# Fitting a nanobody to an enterococcal SseB domain

How do you grip a surface where oily and charged side chains sit side by side? Covering the oily ones is favorable, but covering a charge costs energy unless something replaces the water around it. That is the problem posed by our target, an enhanced serine sensitivity protein SseB C-terminal domain-containing protein from Enterococcus. At this site, M35, L45, I79 and F85 share space with R37 and D77, while I56, Y59 and V60 lie near D54.

All structures and effects here come from computation, not experiment.

Target sequence, possibly a single domain: MSIGIPREYPEFFVDKCKKIFKKETKINKAFLLQMVRKNLQKSYLLVIDSKDEDQILPYVSISNKVQKYLGKEDILDIISLNSDFGRNVTKEYNPFYEK

Starting nanobody: QVQLQESGGGLVQAGGSLRLSCAASGTTISDYNTGWYRQAPGKERELVAGINFPGETKYADSVKSRFTISRDNAKNTVYLQMNSLKPEDTAVYYCAANRGGFPNFDYWGQGTQVTVSS

Computed backbone of the complex, before any changes:
Amino acid sequence: MSIGIPREYPEFFVDKCKKIFKKETKINKAFLLQMVRKNLQKSYLLVIDSKDEDQILPYVSISNKVQKYLGKEDILDIISLNSDFGRNVTKEYNPFYEK
Amino acid sequence: QVQLQESGGGLVQAGGSLRLSCAASGTTISDYNTGWYRQAPGKERELVAGINFPGETKYADSVKSRFTISRDNAKNTVYLQMNSLKPEDTAVYYCAANRGGFPNFDYWGQGTQVTVSS
């Protein structure tokens, strides 16, 4: 598994996320990365810092609002910045959104 | 081809416990986001617990602290431990999985009935 900045950065998707997150009072910070699994499958990795970390509905709401700005075959994984995994994959990168 | 099989449902008295299992085949379940839904007769389907591919767990308010989702990668199985069961927990419970974020699950099990008597 490898994780880093997308080679083809999805500018339109990121711009839409910024506008949506600006209206969301609970999202503090967001990173966009790309993950390539050992079977060569790719997914965008959206790492967010949100106030409702253990609640399922905020993540459902975010997914429903942003998934449509990606291509039909694009996979989006959303994870918490406030986890060991989230902190490790983002430590060398800058957020695209910060409140 | 991804297949999900639930088990562990049954009849239990209020205050009791059950553990539901969701055995996956045709894939490695740890590459997926997995959730448990429930649906009581005449009610909308409710997502009650989820575990994402790194293992982060999330819960609906209605089951928080009583239910625990977990994953055993060696057995390719996701579990829902249900404690302190109430009659309102009576429902058909479904396991679901996808490659993306909640809630757009691509794969669903057949469901397992949980009945909680007073």
């Amino acid at each position: 598994m490898s994780i880093g900045i997308p080679r083809e950065y999805p500018e339109f998707f990121v711009d839409k996320c910024k506008k949506i997150f600006k209206k969301e009072t609970k999202i503090n910070k967001a990173f966009l990365l790309q993950m390539v699994r050992k079977n060569l499958q790719k997914s965008y990795l959206l790492v967010i810092d949100s106030k409702d970390e253990d609640q399922i509905l905020p993540y459902v709401s975010i997914s429903n609002k942003v998934q449509k700005y990606l291509g039909k075959e694009d996979i989006l994984d959303i994870i918490s910045l406030n986890s060991d995994f989230g902190r490790n994959v983002t430590k060398e990168y800058n957020p695209f959104y910060e409140k | 081809q991804v297949q999900l099989q639930e088990s562990g449902g049954g009849l239990v008295q209020a205050g009791g416990s059950l553990r539901l299992s969701c055995a996956a085949s045709g894939t490695t379940i740890s590459d997926y986001n997995t959730g448990w839904y429930r649906q009581a007769p005449g009610k909308e389907r409710e997502l009650v617990a989820g575990i994402n591919f790194p293992g982060e767990t999330k819960y609906a308010d209605s089951v928080k602290s009583r239910f625990t989702i977990s994953r055993d990668n060696a057995k390719n199985t996701v579990y829902l431990q249900m404690n302190s069961l109430k009659p309102e927990d009576t429902a058909v419970y479904y396991c679901a999985a996808n490659r993306g974020g909640f809630p757009n699950f691509d794969y669903w099990g057949q469901g397992t009935q949980v009945t909680v008597s007073s």

Numbering runs sequentially along each chain, not by an antibody scheme. Edits are always in the binder, mostly in its three CDR loops. Each trial is made on, and compared with, the current lead, initially the starting nanobody.

## Trial 1: P54G+K58R+F102I

In CDR2, P54 rests on target I79 and F85, while K58 lies along target D54, Q55, I56 and Y59 and hydrogen-bonds to E53's backbone. CDR3's F102 contacts target I56 and S63.

This mutant's predicted binding is sharply diminished. No reliable complex emerges, so the cause is unclear.

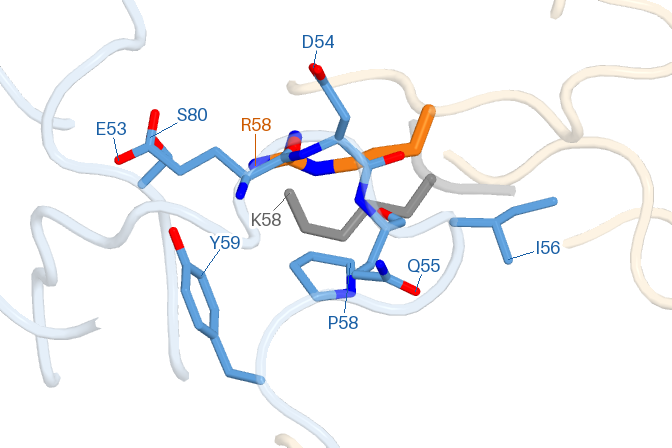
K58R near target E53, D54, Q55, I56 and Y59, with the old side chain gray, the new one orange and target residues blue. Only one of the repeated predictions is pictured each time, with dashes for its possible hydrogen bonds; the text goes by what most predictions agree on, which may be fewer bonds.

## Trial 2: R99W+G100Y

CDR3's R99 hydrogen-bonds to target Q41 and leans on I75, despite the like charge of nearby R37. G100 grazes target I75, L76 and D77.

Within the binder, this change greatly decreases predicted affinity. The model cannot place the nanobody confidently; two adjacent rings may crowd the loop.

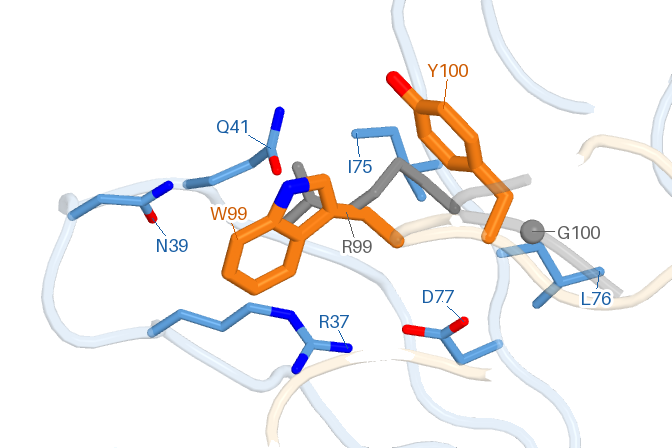
R99W+G100Y near target R37, Q41, I75 and D77.

## Trial 3: F53W+K58N+F102I

CDR2's F53 sits against target M35, L45, D77 and F85. K58 spans the target's D54 region, and F102 rests on target I56.

Introducing these edits lowers predicted affinity. The nanobody shifts: W53 trades target L45 for R37, N58 holds only D54, and I102 leaves I56. Lost packing plausibly outweighs a new salt bridge from binder R99 to target D77.

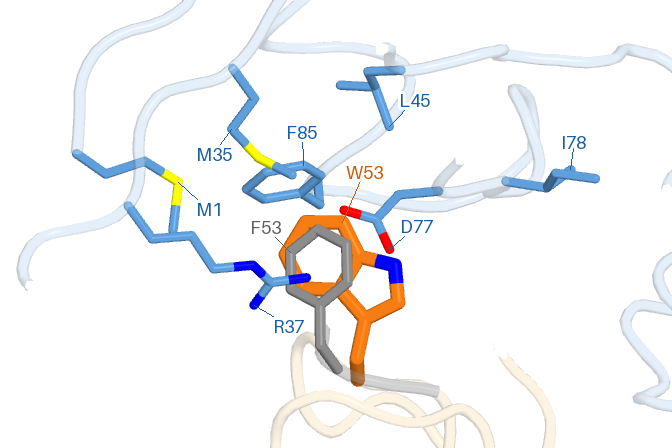
F53W among target M35, R37, L45, D77 and F85.

## Trial 4: R99Y+F102L

R99 contacts target Q41 and I75, and F102 contacts target I56 and S63.

So here's the deal with this variant: it is predicted to bind much worse. Y99 reaches target R37, N39 and Q41, but L102 only skims the surface, and binder N33 loses its hydrogen bond to target D77. The tyrosine's new contacts apparently cannot compensate.

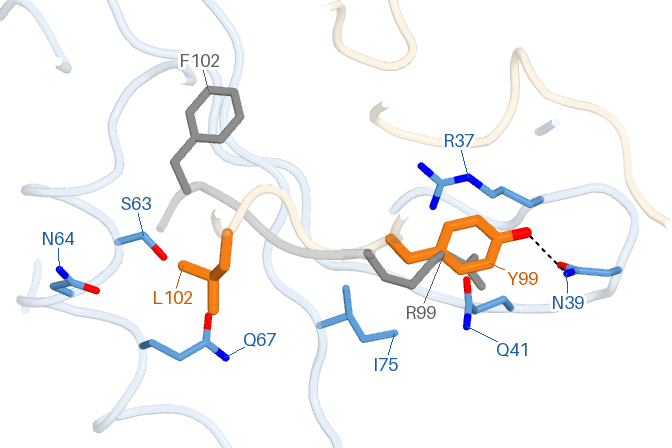
R99Y+F102L with target R37, N39, Q41, S63 and N64.

## Trial 5: P54F+Y59I+N104T

P54 touches target I79 and F85, CDR2's Y59 pairs backbones with target D54, and CDR3's N104 brushes target N64.

Predicted affinity after these edits: heavily reduced. With no dependable binding geometry, there are no contacts to explain why.

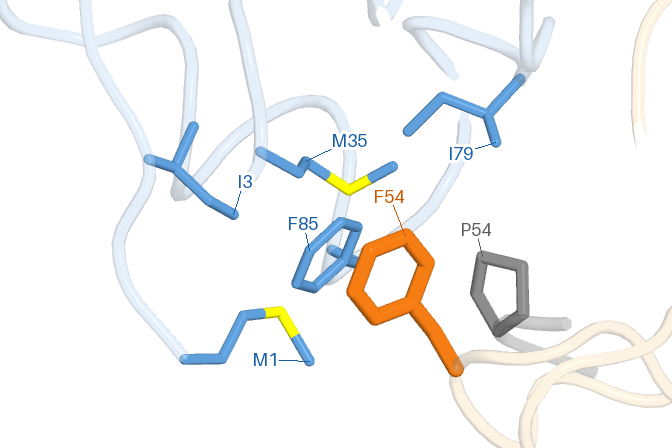
P54F near target M35, I79 and F85.

## Trial 6: D31H+N52L

Both positions make only glancing contact, CDR1's D31 with target R37 and CDR2's N52 with target I78 and I79.

What this pair does, basically, is slash predicted binding. The modelled complex is too uncertain to interpret, though removing a negative charge near target R37 could contribute.

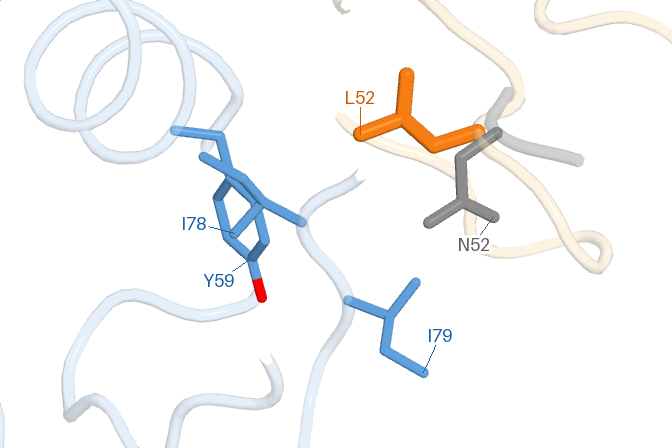
N52L beside target Y59, I78 and I79.

## Trial 7: G50A+T57R+D106T

CDR2's G50 grazes target I56. Neither T57 in CDR2 nor D106 in CDR3 consistently touches the target.

The mutant shows enhanced binding in the model, and all three edits enter the current lead. A50 still grazes target I56, R57 brushes target D54, and T106 touches nothing. The contacts don't explain the gain, though added positive charge might suit the acidic D54 region.

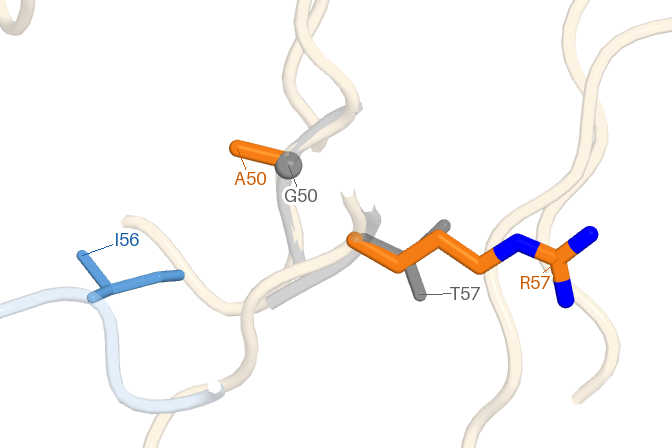
G50A+T57R with target I56.

## Trial 8: P54W+Y59W

P54 lies on target I79 and F85. Binder Y59 now pairs backbones with both target D54 and I56.

Within the binder, this change leaves predicted affinity about the same, and it is not kept. Both tryptophans retain those contacts, although binder F53 loses target L45 and D77 while gaining M1 and R37. Position 59 probably tolerates the swap because its hydrogen bonds use the main chain.

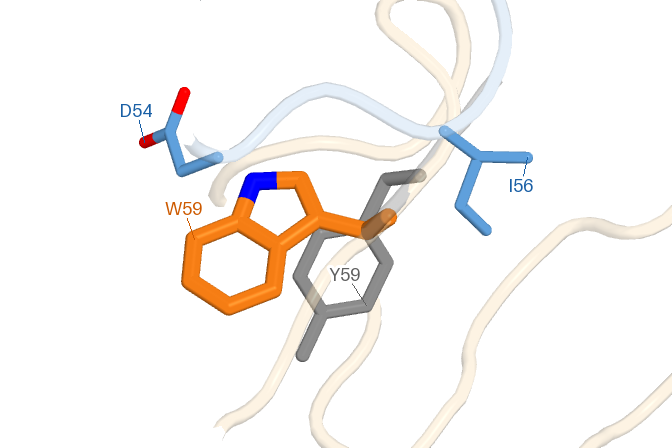
Y59W alongside target D54 and I56.

## Trial 9: F53M+R99K

F53 covers target M35, L45, D77, I79 and F85, and R99 hydrogen-bonds to target Q41.

Introducing this pair steeply lowers predicted affinity. M53 keeps only target M35, and K99 touches Q41 without the hydrogen bond. These look like conservative swaps, but a flexible methionine probably cannot cover what a flat ring does.

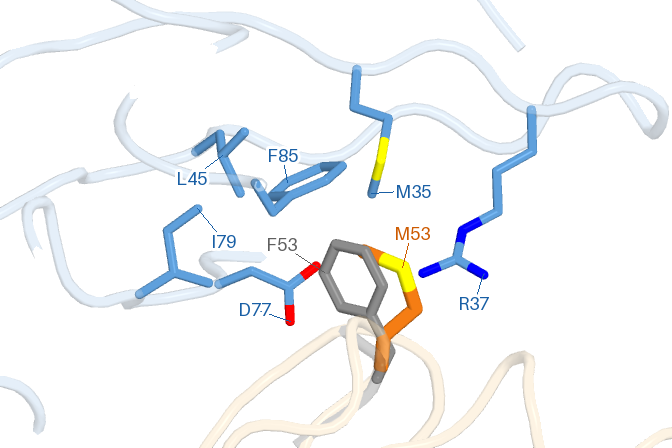
F53M amid target M35, L45, D77, I79 and F85.

## Trial 10: P54V+P103S

P54 meets target I79 and F85, while CDR3's P103 rests on target V60.

Here's the deal with this variant: it is expected to bind worse. V54 keeps both partners and S103 hydrogen-bonds to target S63 and N64, but binder F53 loses target F85. Exposed hydrogen bonds compete with water, so they may not repay the lost packing.

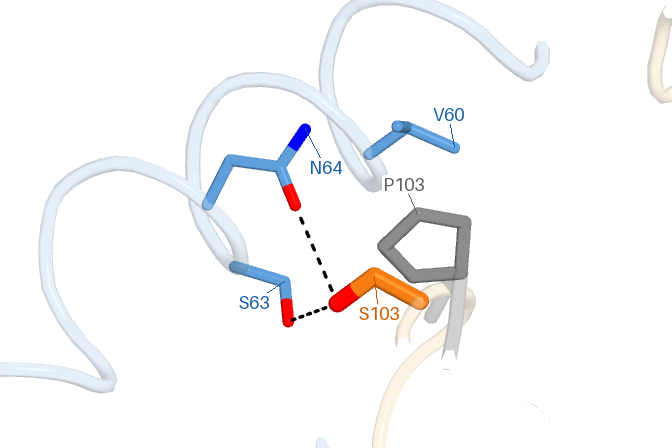
P103S near target V60, S63 and N64.

## Trial 11: F53L+R99T

F53 fills the target patch around M35 and F85, and R99 reaches target Q41.

Computed affinity after these edits: far lower. No convincing complex forms, perhaps because both shorter side chains fall short of their partners.

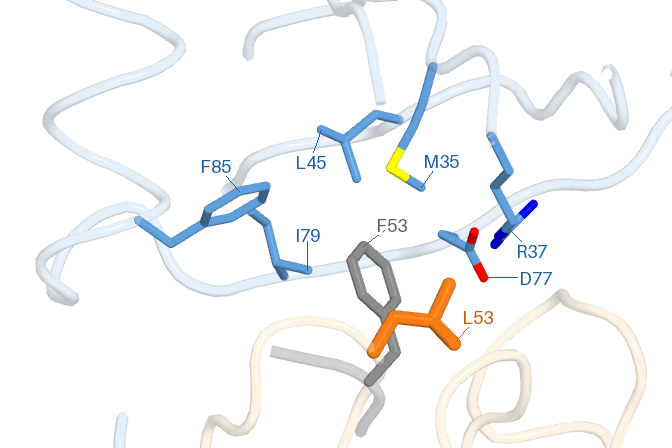
F53L facing target M35, L45, I79 and F85.

## Trial 12: P54N+G100A+G101A

P54 touches target I79 and F85. In CDR3, G100 skims the target's I75 to D77 strand, and G101 pairs backbones with target L76.

What this trio does is severely reduce predicted binding, leaving no trustworthy pose. The loop may need backbone angles that glycine adopts easily, or polar asparagine may suit its oily neighbors poorly.

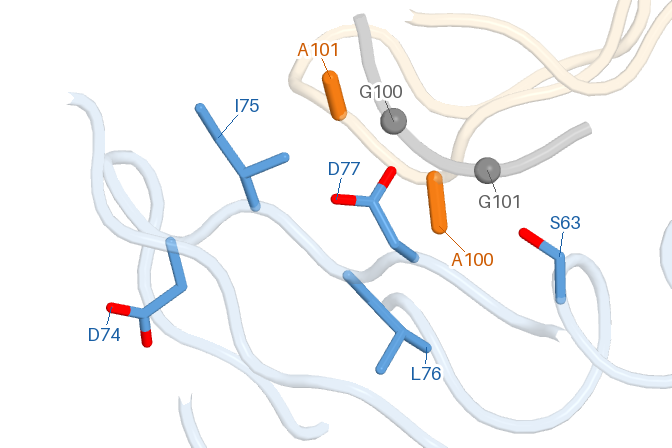
G100A+G101A by target I75, L76 and D77.

## Trial 13: P54A+K58L

P54 sits on target I79 and F85. K58 lies across target D54, Q55, I56 and Y59, hydrogen-bonding to E53's backbone.

This mutant's modelled binding is enhanced, and both edits join the current lead. A54 and L58 preserve the packing, though the E53 bond disappears, and binder G101 gains a backbone hydrogen bond to target D77. Leucine may cover target I56 and Y59 without the cost of partly burying a charge, but alanine could share the credit.

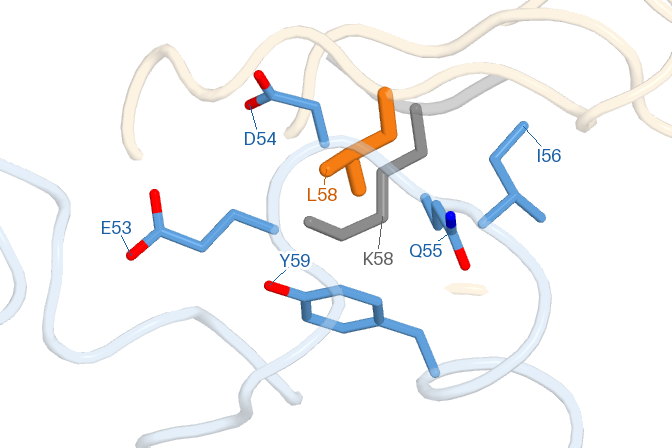
K58L against target D54, Q55, I56 and Y59.

## Trial 14: N52V+P103L

N52 lightly touches target I78 and I79, and P103 now sits against target Y59, V60 and S63.

Within the binder, this change increases predicted affinity, so the current lead takes both edits. V52 remains marginal and L103 makes no lasting contact. However, binder F102 gains packing on target V60 and I78 and pairs backbones with L76. The benefit seems indirect, perhaps because removing proline lets CDR3 resettle.

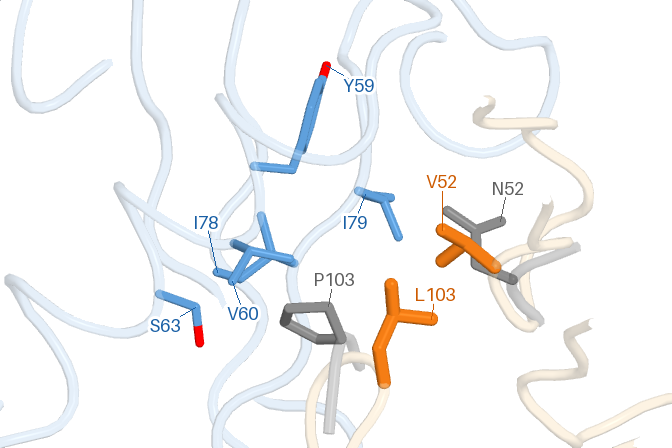
N52V+P103L with target Y59, V60, S63, I78 and I79.

## Trial 15: D31N+G100F

D31 brushes target M1 and R37, while G100 skims target R37, Q41, I75 and D77.

Introducing these edits lowers expected affinity. F100 presses against target R37, Q41 and I75, and N31 loses contact. Loop strain or the missing negative charge may outweigh the extra packing.

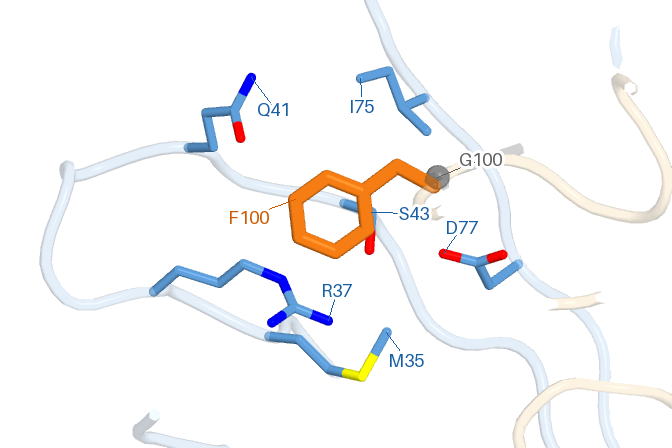
G100F against target R37, Q41 and I75.

## Trial 16: F53L+E56G+L58Y

F53 covers the target's M35 patch, and L58 lies on target I56 and Y59. CDR2's E56 packs against target I79 and S80, hydrogen-bonding to S80's backbone.

The deal with this variant: it is predicted to bind far worse. Its placement is uncertain, plausibly because three CDR2 contact points change at once.

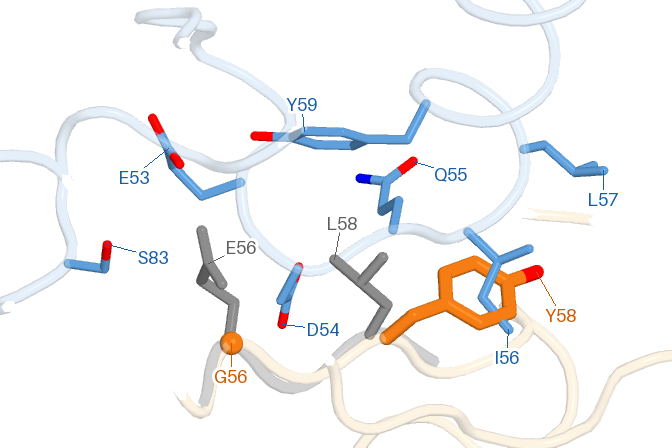
E56G+L58Y, laid onto the earlier design's pose, near target D54, I56, Y59 and S83.

## Trial 17: L58T+G100Y

L58 spans target D54, Q55, I56 and Y59, while G100 lightly touches the target's R37 and I75 region.

Predicted affinity after this pair: greatly reduced. Y100 packs against that region and hydrogen-bonds to target N39, but T58 keeps only target I56. Binder Y59 also loses both backbone pairings, suggesting that CDR2 has loosened.

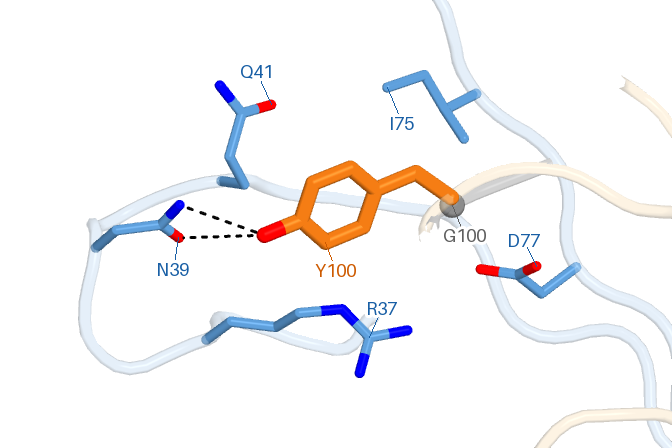
G100Y near target R37, N39, Q41 and I75.

## What this target wants

The best design comes from trial 14 and carries G50A+N52V+P54A+T57R+K58L+P103L+D106T. It has a confidently modelled interface and is predicted to bind far better than the start.

Final sequence: QVQLQESGGGLVQAGGSLRLSCAASGTTISDYNTGWYRQAPGKERELVAAIVFAGERLYADSVKSRFTISRDNAKNTVYLQMNSLKPEDTAVYYCAANRGGFLNFTYWGQGTQVTVSS

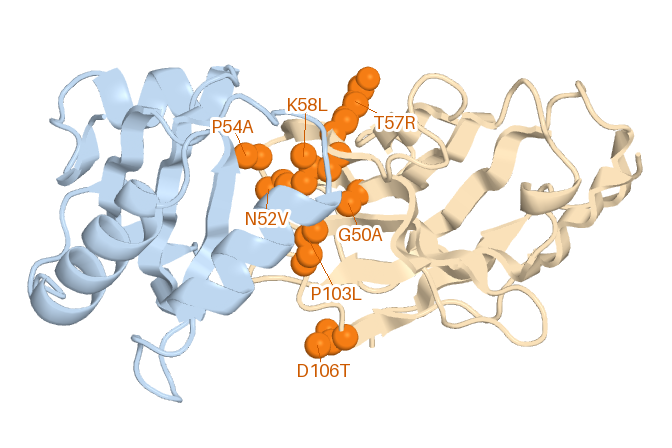
The final complex, with the target pale blue, the binder pale orange and side chains that differ from the start as orange spheres.

Because edits always came in groups, preferences at single positions are inferences. In CDR2, the predictions favor phenylalanine at 53 for the target's M35, L45, I79 and F85 patch, and leucine at 58 over target I56 and Y59. Binder E56 supplies a hydrogen bond to target S80's backbone. Alanine suffices at 54, although tryptophan is tolerated, and position 59 appears to matter mainly for its backbone pairing with target D54 and I56. From the framework, L47 covers target I56 and K64 forms a salt bridge with target D54.

In CDR3, the predictions favor arginine at 99, despite the nearby target R37, and glycines at 100 and 101 beside the target's I75 to D77 strand. They also favor phenylalanine at 102, against target Y59, V60 and I78, with leucine following it at 103.

The changes to avoid are replacing either phenylalanine or R99, enlarging G100, and putting a short polar side chain at 58. Every variant that does so is predicted to bind worse, even when it makes new contacts.